# Reading an Amidase Surface Through a Nanobody's Side Chains

How does a small protein grip a surface that offers greasy patches, positive charges and negative charges side by side? That is the problem posed by this bacterial target, an N-acetylmuramoyl-L-alanine amidase domain-containing protein. The binder is a nanobody, a single antibody domain. Every structure and every binding outcome here is computed; nothing has been measured.

Target sequence: MRKINKIIVHCSDSDIEAHQDISVIDYWHRERGFAMVGYHYFITWDGTIQKGRDLERVGAHCVGQNADSIGICLGGRHKFTKVQFTTLKALLFDLITRFNLRTTDVYPHNHFDKNKTCPNFDLDKI

Starting nanobody sequence: QVQLQESGGGLVQAGGSLRLSCAASGNTSGLYLMGWYRQAPGKEREFVAAINIRGKTYYADSVKGRFTISRDNAKNTVYLQMNSLKPEDTAVYYCASLTSDYWGQGTQVTVSS

Predicted starting complex, target first:
């Protein structure tokens, strides 16, 4: 198992209902030249957690940070549901416990990429 | 590979109670975050409740105070105790492993007024 030091939270940058499916993200990422979806988890508007890359695999979701991180993406741009945040918190607590992380090891994507607003919600307020 | 099997669904009068069970079999060592979703006819599937391996619980607002999720790790079974049932709770209820893409086939819950 690779060393996990942090969790990075993203959004899909789309409020289109048909895009609430990791298979769409997978298609977009393959079209950009990735081998598969770059996230480890995707959370749809109904709170479903869809599995992306196995946790053993390095992601492709944050330049310079992929080797030691888990990538979680919420479907949405400006529209997010309360159940997405409920299941995100459940997933984060599970991963923090499993990998002996601290809550301060969870970052929004724009922490590492100052030119973006991703994930378009405040992790501290959910 | 994991198989999830729900049971305990049925027809109940409004204000009544039901208890759903979800038995897991196969390689159950990775079932960290388990939960329930439901889908009514013509509606989108929605999250109901989740429980982690240490017993921490999460609920949708629509069921808080009425539903209780629990688990027995020795039996690899997750339960949903549903009290004060309303016609709006009528749906097919699905058990799921939230982190590993395993789903049960669903059990029908019908609440009559």
């Amino acid at each position: 198992m690779r060393k996990i030091n942090k969790i990075i939270v993203h959004c899909s940058d789309s409020d289109i209902e048909a895009h609430q499916d990791i298979s769409v993200i997978d298609y977009w990422h393959r079209e950009r030249g990735f081998a598969m979806v770059g996230y480890h988890y995707f959370i749809t508007w109904d709170g479903t957690i869809q599995k992306g890359r196995d946790l053993e695999r390095v992601g492709a979701h944050c330049v310079g940070q992929n080797a030691d991180s888990i990538g979680i993406c919420l479907g949405g741009r400006h529209k997010f549901t309360k159940v997405q945040f409920t299941t995100l918190k459940a997933l984060l607590f599970d991963l923090i416990t499993r990998f002996n992380l601290r809550t301060t090891d969870v970052y929004p994507h724009n922490h590492f990429d100052k030119n973006k607003t991703c994930p378009n919600f405040d992790l501290d307020k959910i | 590979q994991v198989q999830l099997q729900e049971s305990g669904g049925g027809l109940v009068q409004a204000g009544g109670s039901l208890r759903l069970s979800c038995a897991a079999s196969g390689n159950t060592s990775g079932l960290y975050l388990m939960g329930w979703y439901r889908q009514a006819p013509g509606k989108e599937r929605e999250f109901v409740a989740a429980i982690n391996i240490r017993g921490k619980t999460y609920y949708a607002d629509s069921v808080k105070g009425r539903f209780t999720i629990s688990r027995d790790n020795a039996k690899n079974t997750v339960y949903l105790q549903m009290n004060s049932l309303k016609p709006e709770d009528t749906a097919v209820y699905y058990c799921a492993s939230l982190t590993s893409d395993y789903w049960g086939q669903g059990t029908q819950v019908t609440v009559s007024s």

Both chains are numbered sequentially from their first residue, so antibody numbering schemes do not apply.

The target's helices supply small or greasy residues (V83, A90, L91), aromatic F93, acidic D94 and basic K89 and R98. A neighboring strand and loop add D46, G47, T48 and I49. In the starting model, the nanobody's Y32 and L33 (CDR1) lie on R98 and A90 of the target. In CDR2, R54, K56 and Y58 meet T97, F93 and A90. In CDR3, L98 and T99 meet I49 and Y41. The framework helps too: R45 forms a salt bridge with D46, while Y37 and F47 reach the strand and helix. Each mutant below is compared with the template, meaning the best design so far.

## 1. Y to D at position 32

Problem: Position 32 lies in CDR1. How would binding to the target shift if the template took on Y to D here?

Solution: It would probably weaken, and by a large margin, so the template stays. Y32 rests its aromatic ring on the target's R98. With D32, the model finds no dependable placement, so no new contact can be read. D could in principle attract R98, but losing the broad ring probably costs more.

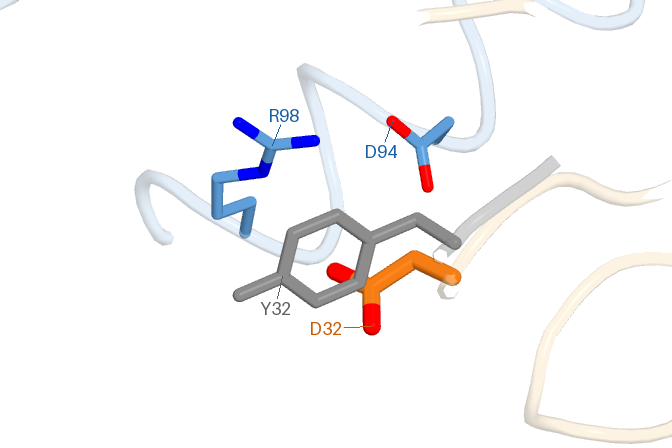
Y to D at position 32 near target residues D94 and R98, with the old side chain gray, the new one orange and the target's residues blue. These views use one predicted model apiece and draw its polar contacts as dashes; the text goes by what most predictions agree on, which may be fewer bonds.

## 2. T to N at position 99

Problem: Position 99 lies in CDR3. Is the mutant with T to N a weaker or stronger partner for the target?

Solution: Much weaker, the prediction suggests, and the template is kept. T99 sits against the target's Y41; N99 has no reliably modelled position. Both side chains are polar and uncharged, and the contacts do not explain so large a drop.

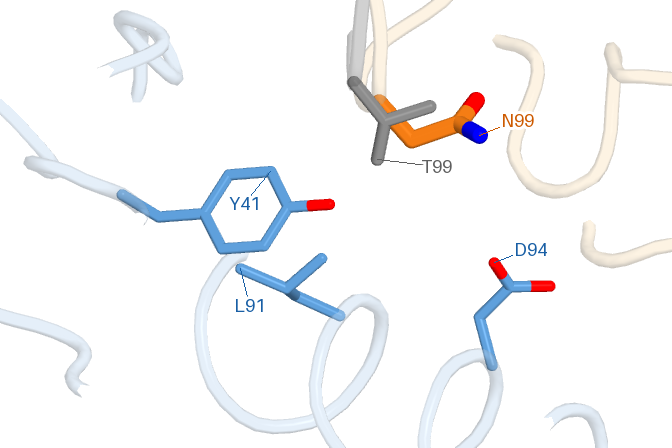
T to N at position 99 near target residues Y41, L91 and D94.

## 3. L to W at position 33, with L to N at position 98

Problem: One change is in CDR1, the other in CDR3. Is this pair something I'd regret ordering, binding-wise?

Solution: Probably; predicted binding gets much worse, and the template stands. L33 covers the target's A90, and L98 covers I49. Neither new residue gets a trustworthy pose. W is much bulkier than L, and N is polar where L was greasy, so either could plausibly hurt. Made together, they cannot be blamed separately.

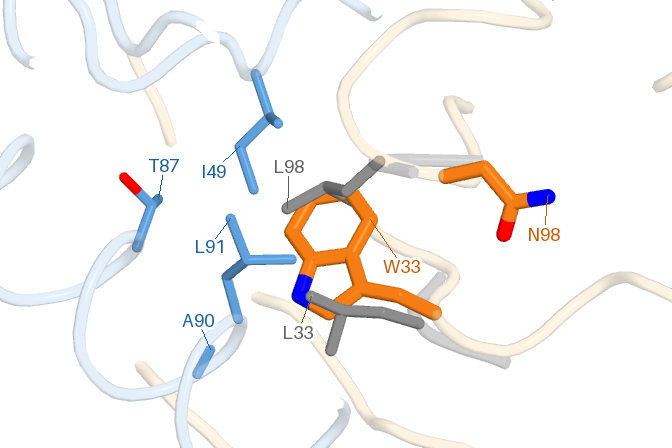
L to W at position 33 and L to N at position 98, laid onto the earlier design's pose, near target residues I49, T87, A90 and L91.

## 4. Y to K at position 32

Problem: Back to CDR1, now with a positive charge. With Y to K at position 32, does the template become less sticky toward the target?

Solution: Yes, far less sticky by prediction, so the change is dropped. Y32 has its ring against the target's R98, while K32 yields no pose worth trusting. K and R98 are both positive, so repulsion may add to the loss of the ring.

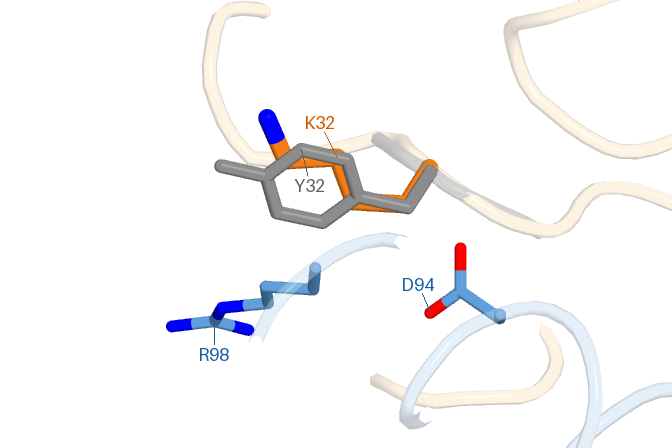
Y to K at position 32 near target residues D94 and R98.

## 5. Y to R at position 58

Problem: Position 58 is in CDR2. What is the expected binding outcome of Y to R here, relative to the template?

Solution: Likely impaired, and severely; the template is unchanged. Y58 lies on the target's A90, a small nonpolar residue. R58 cannot be placed with confidence. A likely reason is its positive charge, which suits neither A90 nor the positive K89 close by.

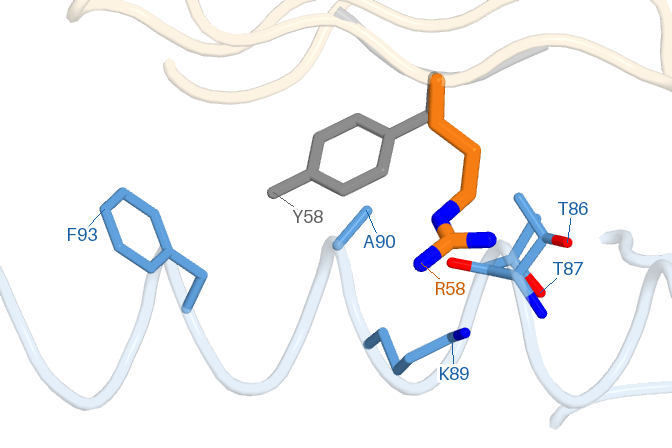
Y to R at position 58, laid onto the earlier design's pose, near target residues T86, T87, K89, A90 and F93.

## 6. L to V at position 98

Problem: This CDR3 change keeps the side chain greasy but trims it. How would binding shift with L to V at position 98?

Solution: It would probably weaken a great deal, so L98 stays in the template. L98 packs against the target's I49; V98 leaves the model without a settled pose. V is smaller than L, so it may fill this contact less well.

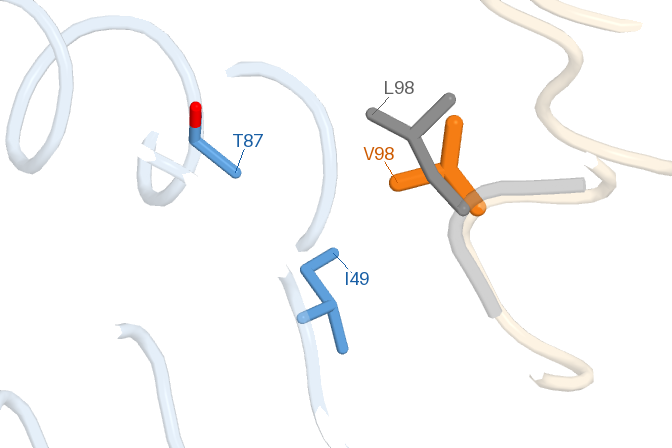
L to V at position 98 near target residues I49 and T87.

## 7. Y to L at position 58

Problem: CDR2 again, this time exchanging an aromatic ring for a greasy chain. Is the mutant with Y to L at position 58 a weaker or stronger partner?

Solution: Much stronger, it appears from the model, and L58 joins the template. Y58 met only the target's A90; L58 meets both K89 and A90. Nearby, L33 gains D94, while Y37 trades its contacts with G47 and T48 for V83 and a hydrogen bond to T87. A flexible, uncharged side chain probably suits this mostly nonpolar spot.

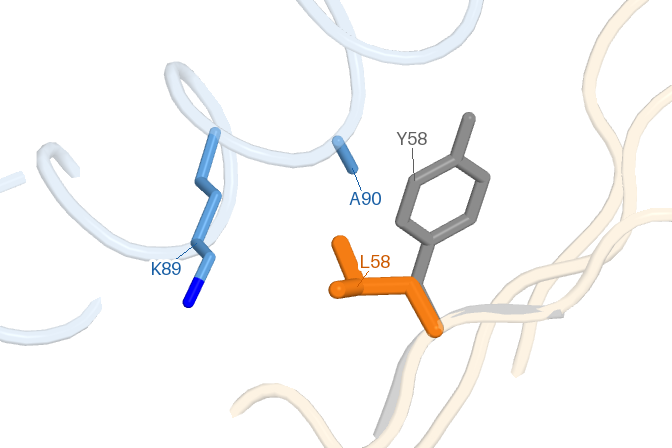
Y to L at position 58, with the old binder laid onto the new pose, near target residues K89 and A90.

## 8. T to L at position 99

Problem: CDR3 swaps a small polar residue for a greasy one. Is T to L at position 99 something I'd regret ordering?

Solution: Probably; binding is predicted to get worse, and T99 remains in the template. T99 only grazes the target's Y41, K51, L91 and D94. L99 makes similarly light contact, losing K51 but adding I49 and R98. Meanwhile Y32 loses R98 and L33 loses A90. The extra grease seems not to repay those losses.

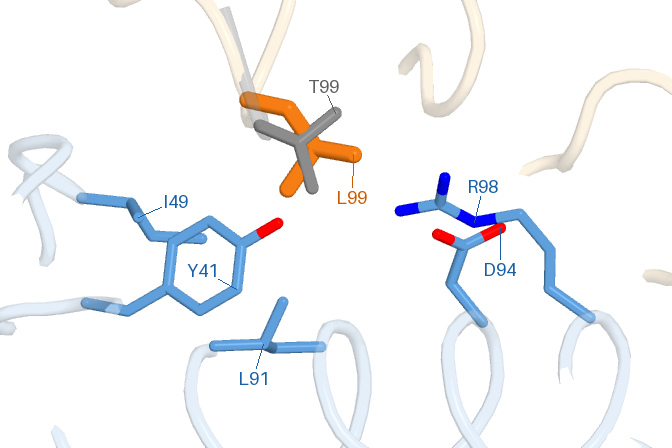
T to L at position 99 near target residues Y41, I49, L91, D94 and R98.

## 9. L to F at position 98

Problem: Here the CDR3 side chain grows into an aromatic ring. With L to F at position 98, does the template become less sticky?

Solution: Yes, much less sticky in the prediction, so the change is not kept. L98 lightly touches the target's I49 and A90, and F98 gives no reliable pose. F stays greasy, so its extra bulk is the likelier problem.

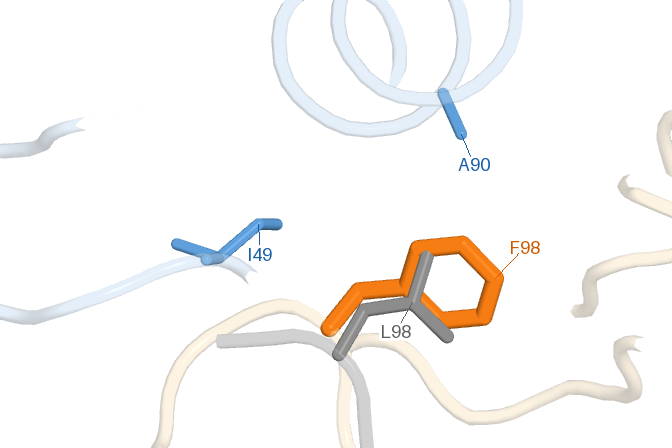
L to F at position 98 near target residues I49 and A90.

## 10. L to S at position 33

Problem: This CDR1 change replaces grease with a small hydroxyl. What is the expected outcome of L to S at position 33, relative to the template?

Solution: Likely far worse, and the template holds. L33 packs on the target's A90 and D94. S33 loses A90, meets F93 and D94, and hydrogen-bonds to D94 through both its backbone and its side chain. The whole pose shifts: CDR2 gains contacts with F93 and T97, but Y37 loses V83 and T87, and R45 loses its hydrogen bond to D46's backbone. The new polar bonds probably do not make up for the lost greasy contact.

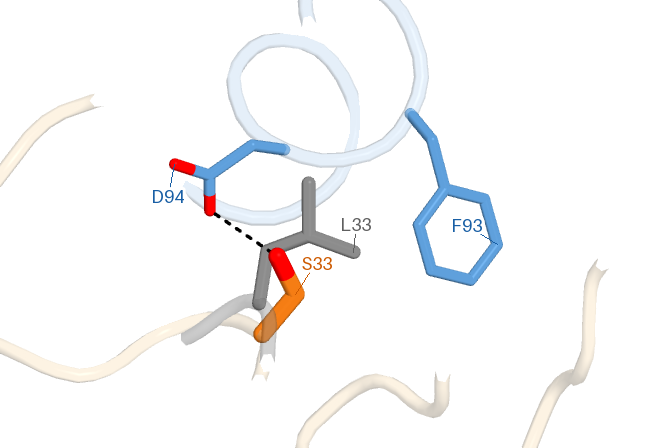
L to S at position 33, with the old binder laid onto the new pose, near target residues F93 and D94.

## 11. R to L at position 54, with L to F at position 58

Problem: Both changes sit in CDR2. How would binding shift if the template took on the pair?

Solution: It would probably weaken, so neither change is adopted. L54 still packs on the target's T97, as R54 did. F58 keeps K89 and A90 and adds F93. Elsewhere, Y37 swaps V83 and T87 for G47 and T48, and R45 loses its hydrogen bond to D46's backbone. Those losses may outweigh the gain at F93, but the pair cannot be split into separate effects.

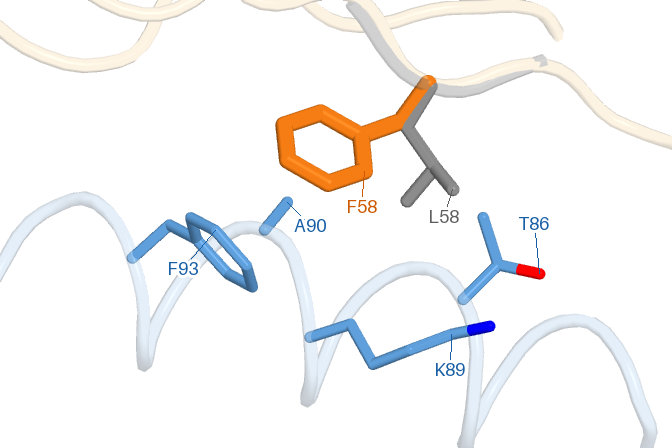
L to F at position 58, with the old binder laid onto the new pose, near target residues T86, K89, A90 and F93.

## 12. D to G at position 101

Problem: This change removes a negative side chain from the end of CDR3. Is the mutant with D to G at position 101 a weaker or stronger partner?

Solution: Stronger, by prediction, and G101 enters the template. D101 and G101 both just graze the target's T48 and I49. The visible difference is next door, where W103 gains a hydrogen bond to T48. Removing a charge beside these uncharged residues may help.

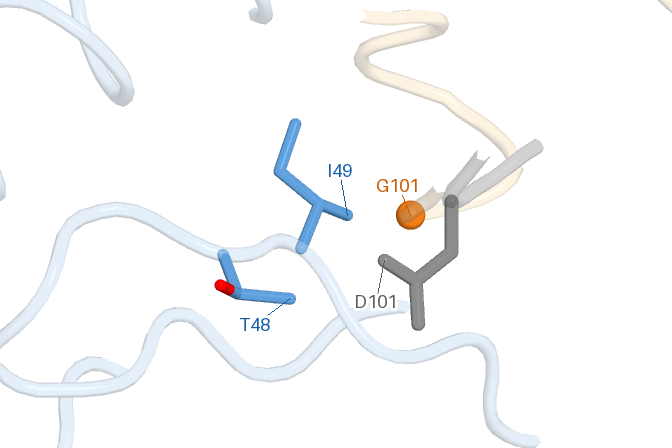
D to G at position 101 near target residues T48 and I49.

## 13. K to R at position 56

Problem: CDR2 exchanges one positive residue for another. Is K to R at position 56 something I'd regret ordering?

Solution: Not really; predicted binding is about the same, and the template keeps K56. Either residue packs on the target's F93. Equal charge and similar length probably make them interchangeable here.

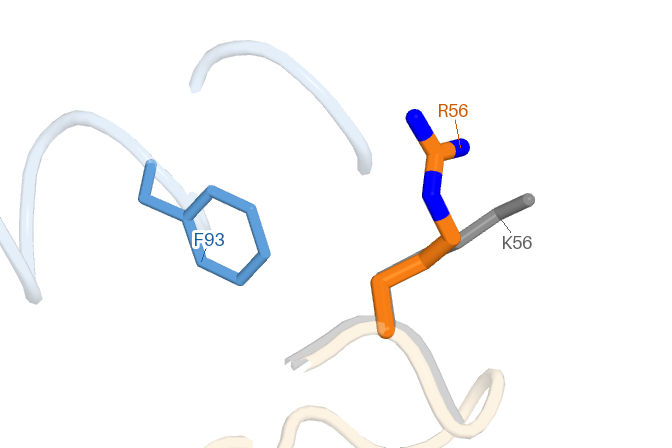
K to R at position 56 near target residue F93.

## 14. T to A at position 57, with L to I at position 98

Problem: One change trims CDR2; the other reshapes a greasy CDR3 residue. With both, does the template become less sticky?

Solution: No, it is predicted to become stickier, and both changes go into the template. A57 grazes the target's F93 just as T57 did. I98 keeps a light touch on I49 but exchanges A90 for T87, and K56 loosens its packing on F93. I matches L in size and greasiness, which may be why it is tolerated. The contacts do not show where the gain arises, and the two changes share the credit.

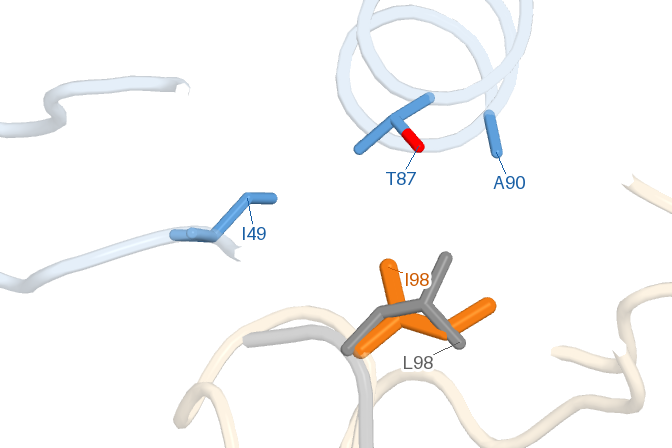
L to I at position 98 near target residues I49, T87 and A90.

## 15. K to R at position 56, on the updated template

Problem: The CDR2 swap returns in a new setting. What is the expected outcome of K to R at position 56 now?

Solution: Likely comparable to the template, which again keeps K56. Both residues now only brush the target's F93. With the charge unchanged and the contact so light, little difference is expected.

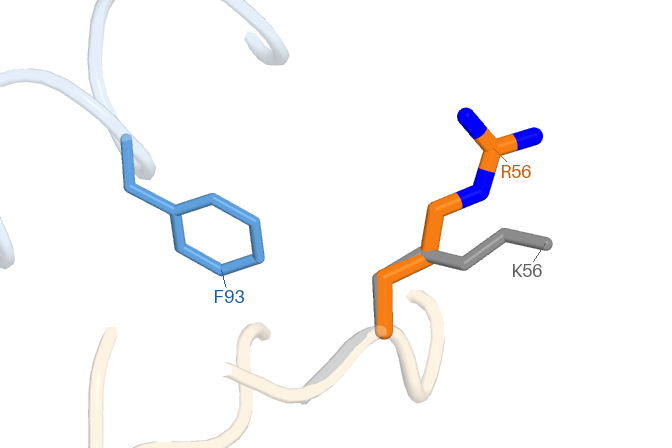
K to R at position 56, on the updated template, near target residue F93.

## 16. L to V at position 33

Problem: This CDR1 change shortens a greasy side chain. How would binding shift with L to V at position 33?

Solution: It would probably weaken sharply, so L33 stays. L33 packs on the target's A90 and D94; V33 keeps only D94. F47 also leaves A90, though I98 now packs there and K56 regains F93. The smaller V probably cannot cover as much of the helix.

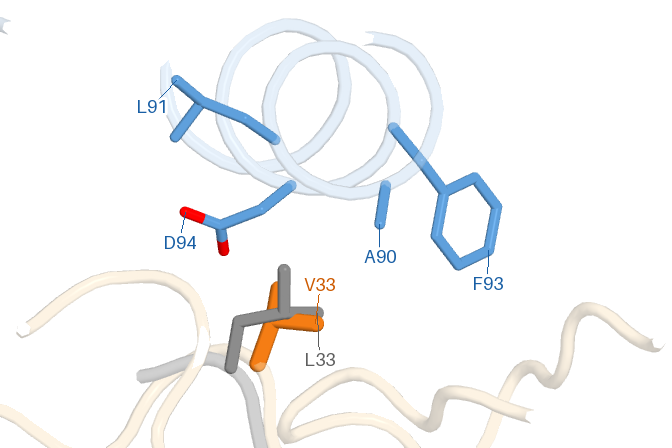
L to V at position 33 near target residues A90, L91, F93 and D94.

## What this target wants from a binder

The best design overall is the template with Y58L, D101G, T57A and L98I, predicted to bind far better than the start.

Final nanobody sequence: QVQLQESGGGLVQAGGSLRLSCAASGNTSGLYLMGWYRQAPGKEREFVAAINIRGKALYADSVKGRFTISRDNAKNTVYLQMNSLKPEDTAVYYCASITSGYWGQGTQVTVSS

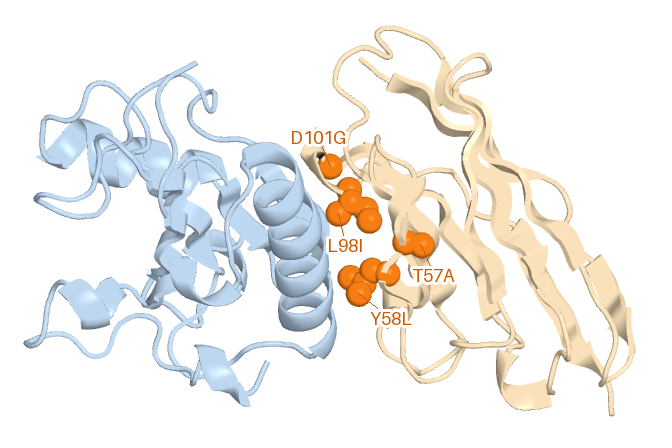
The whole final complex, with the target pale blue, the binder pale orange and the side chains that differ from the start shown as orange spheres.

The predictions favor a greasy center with an aromatic edge. At position 32, keep the aromatic Y against the target's R98; D and K both fare far worse. At 33, keep L over A90 and D94: S and V each cost a great deal, and W fails in a pair. At 58, L beats Y by a wide margin, R is poor, and F is unproven because it was paired with a change at 54.

Position 98 wants a greasy side chain of L's size. V and F both fail on their templates, while I is accepted alongside T57A. At 99, T is preferred to N or L, for reasons the contacts leave unclear. At 101, G is favored over D, and at 56, K and R serve equally.

The framework also carries weight in the model: R45 pairs with acidic D46, Y37 reaches V83 and T87, F47 packs on T86 and A90, and W103 bonds to T48. These were never changed, so their importance is inferred from contacts alone. Above all, avoid putting charge at 32 or 58, or trading the grease at 33 for polarity.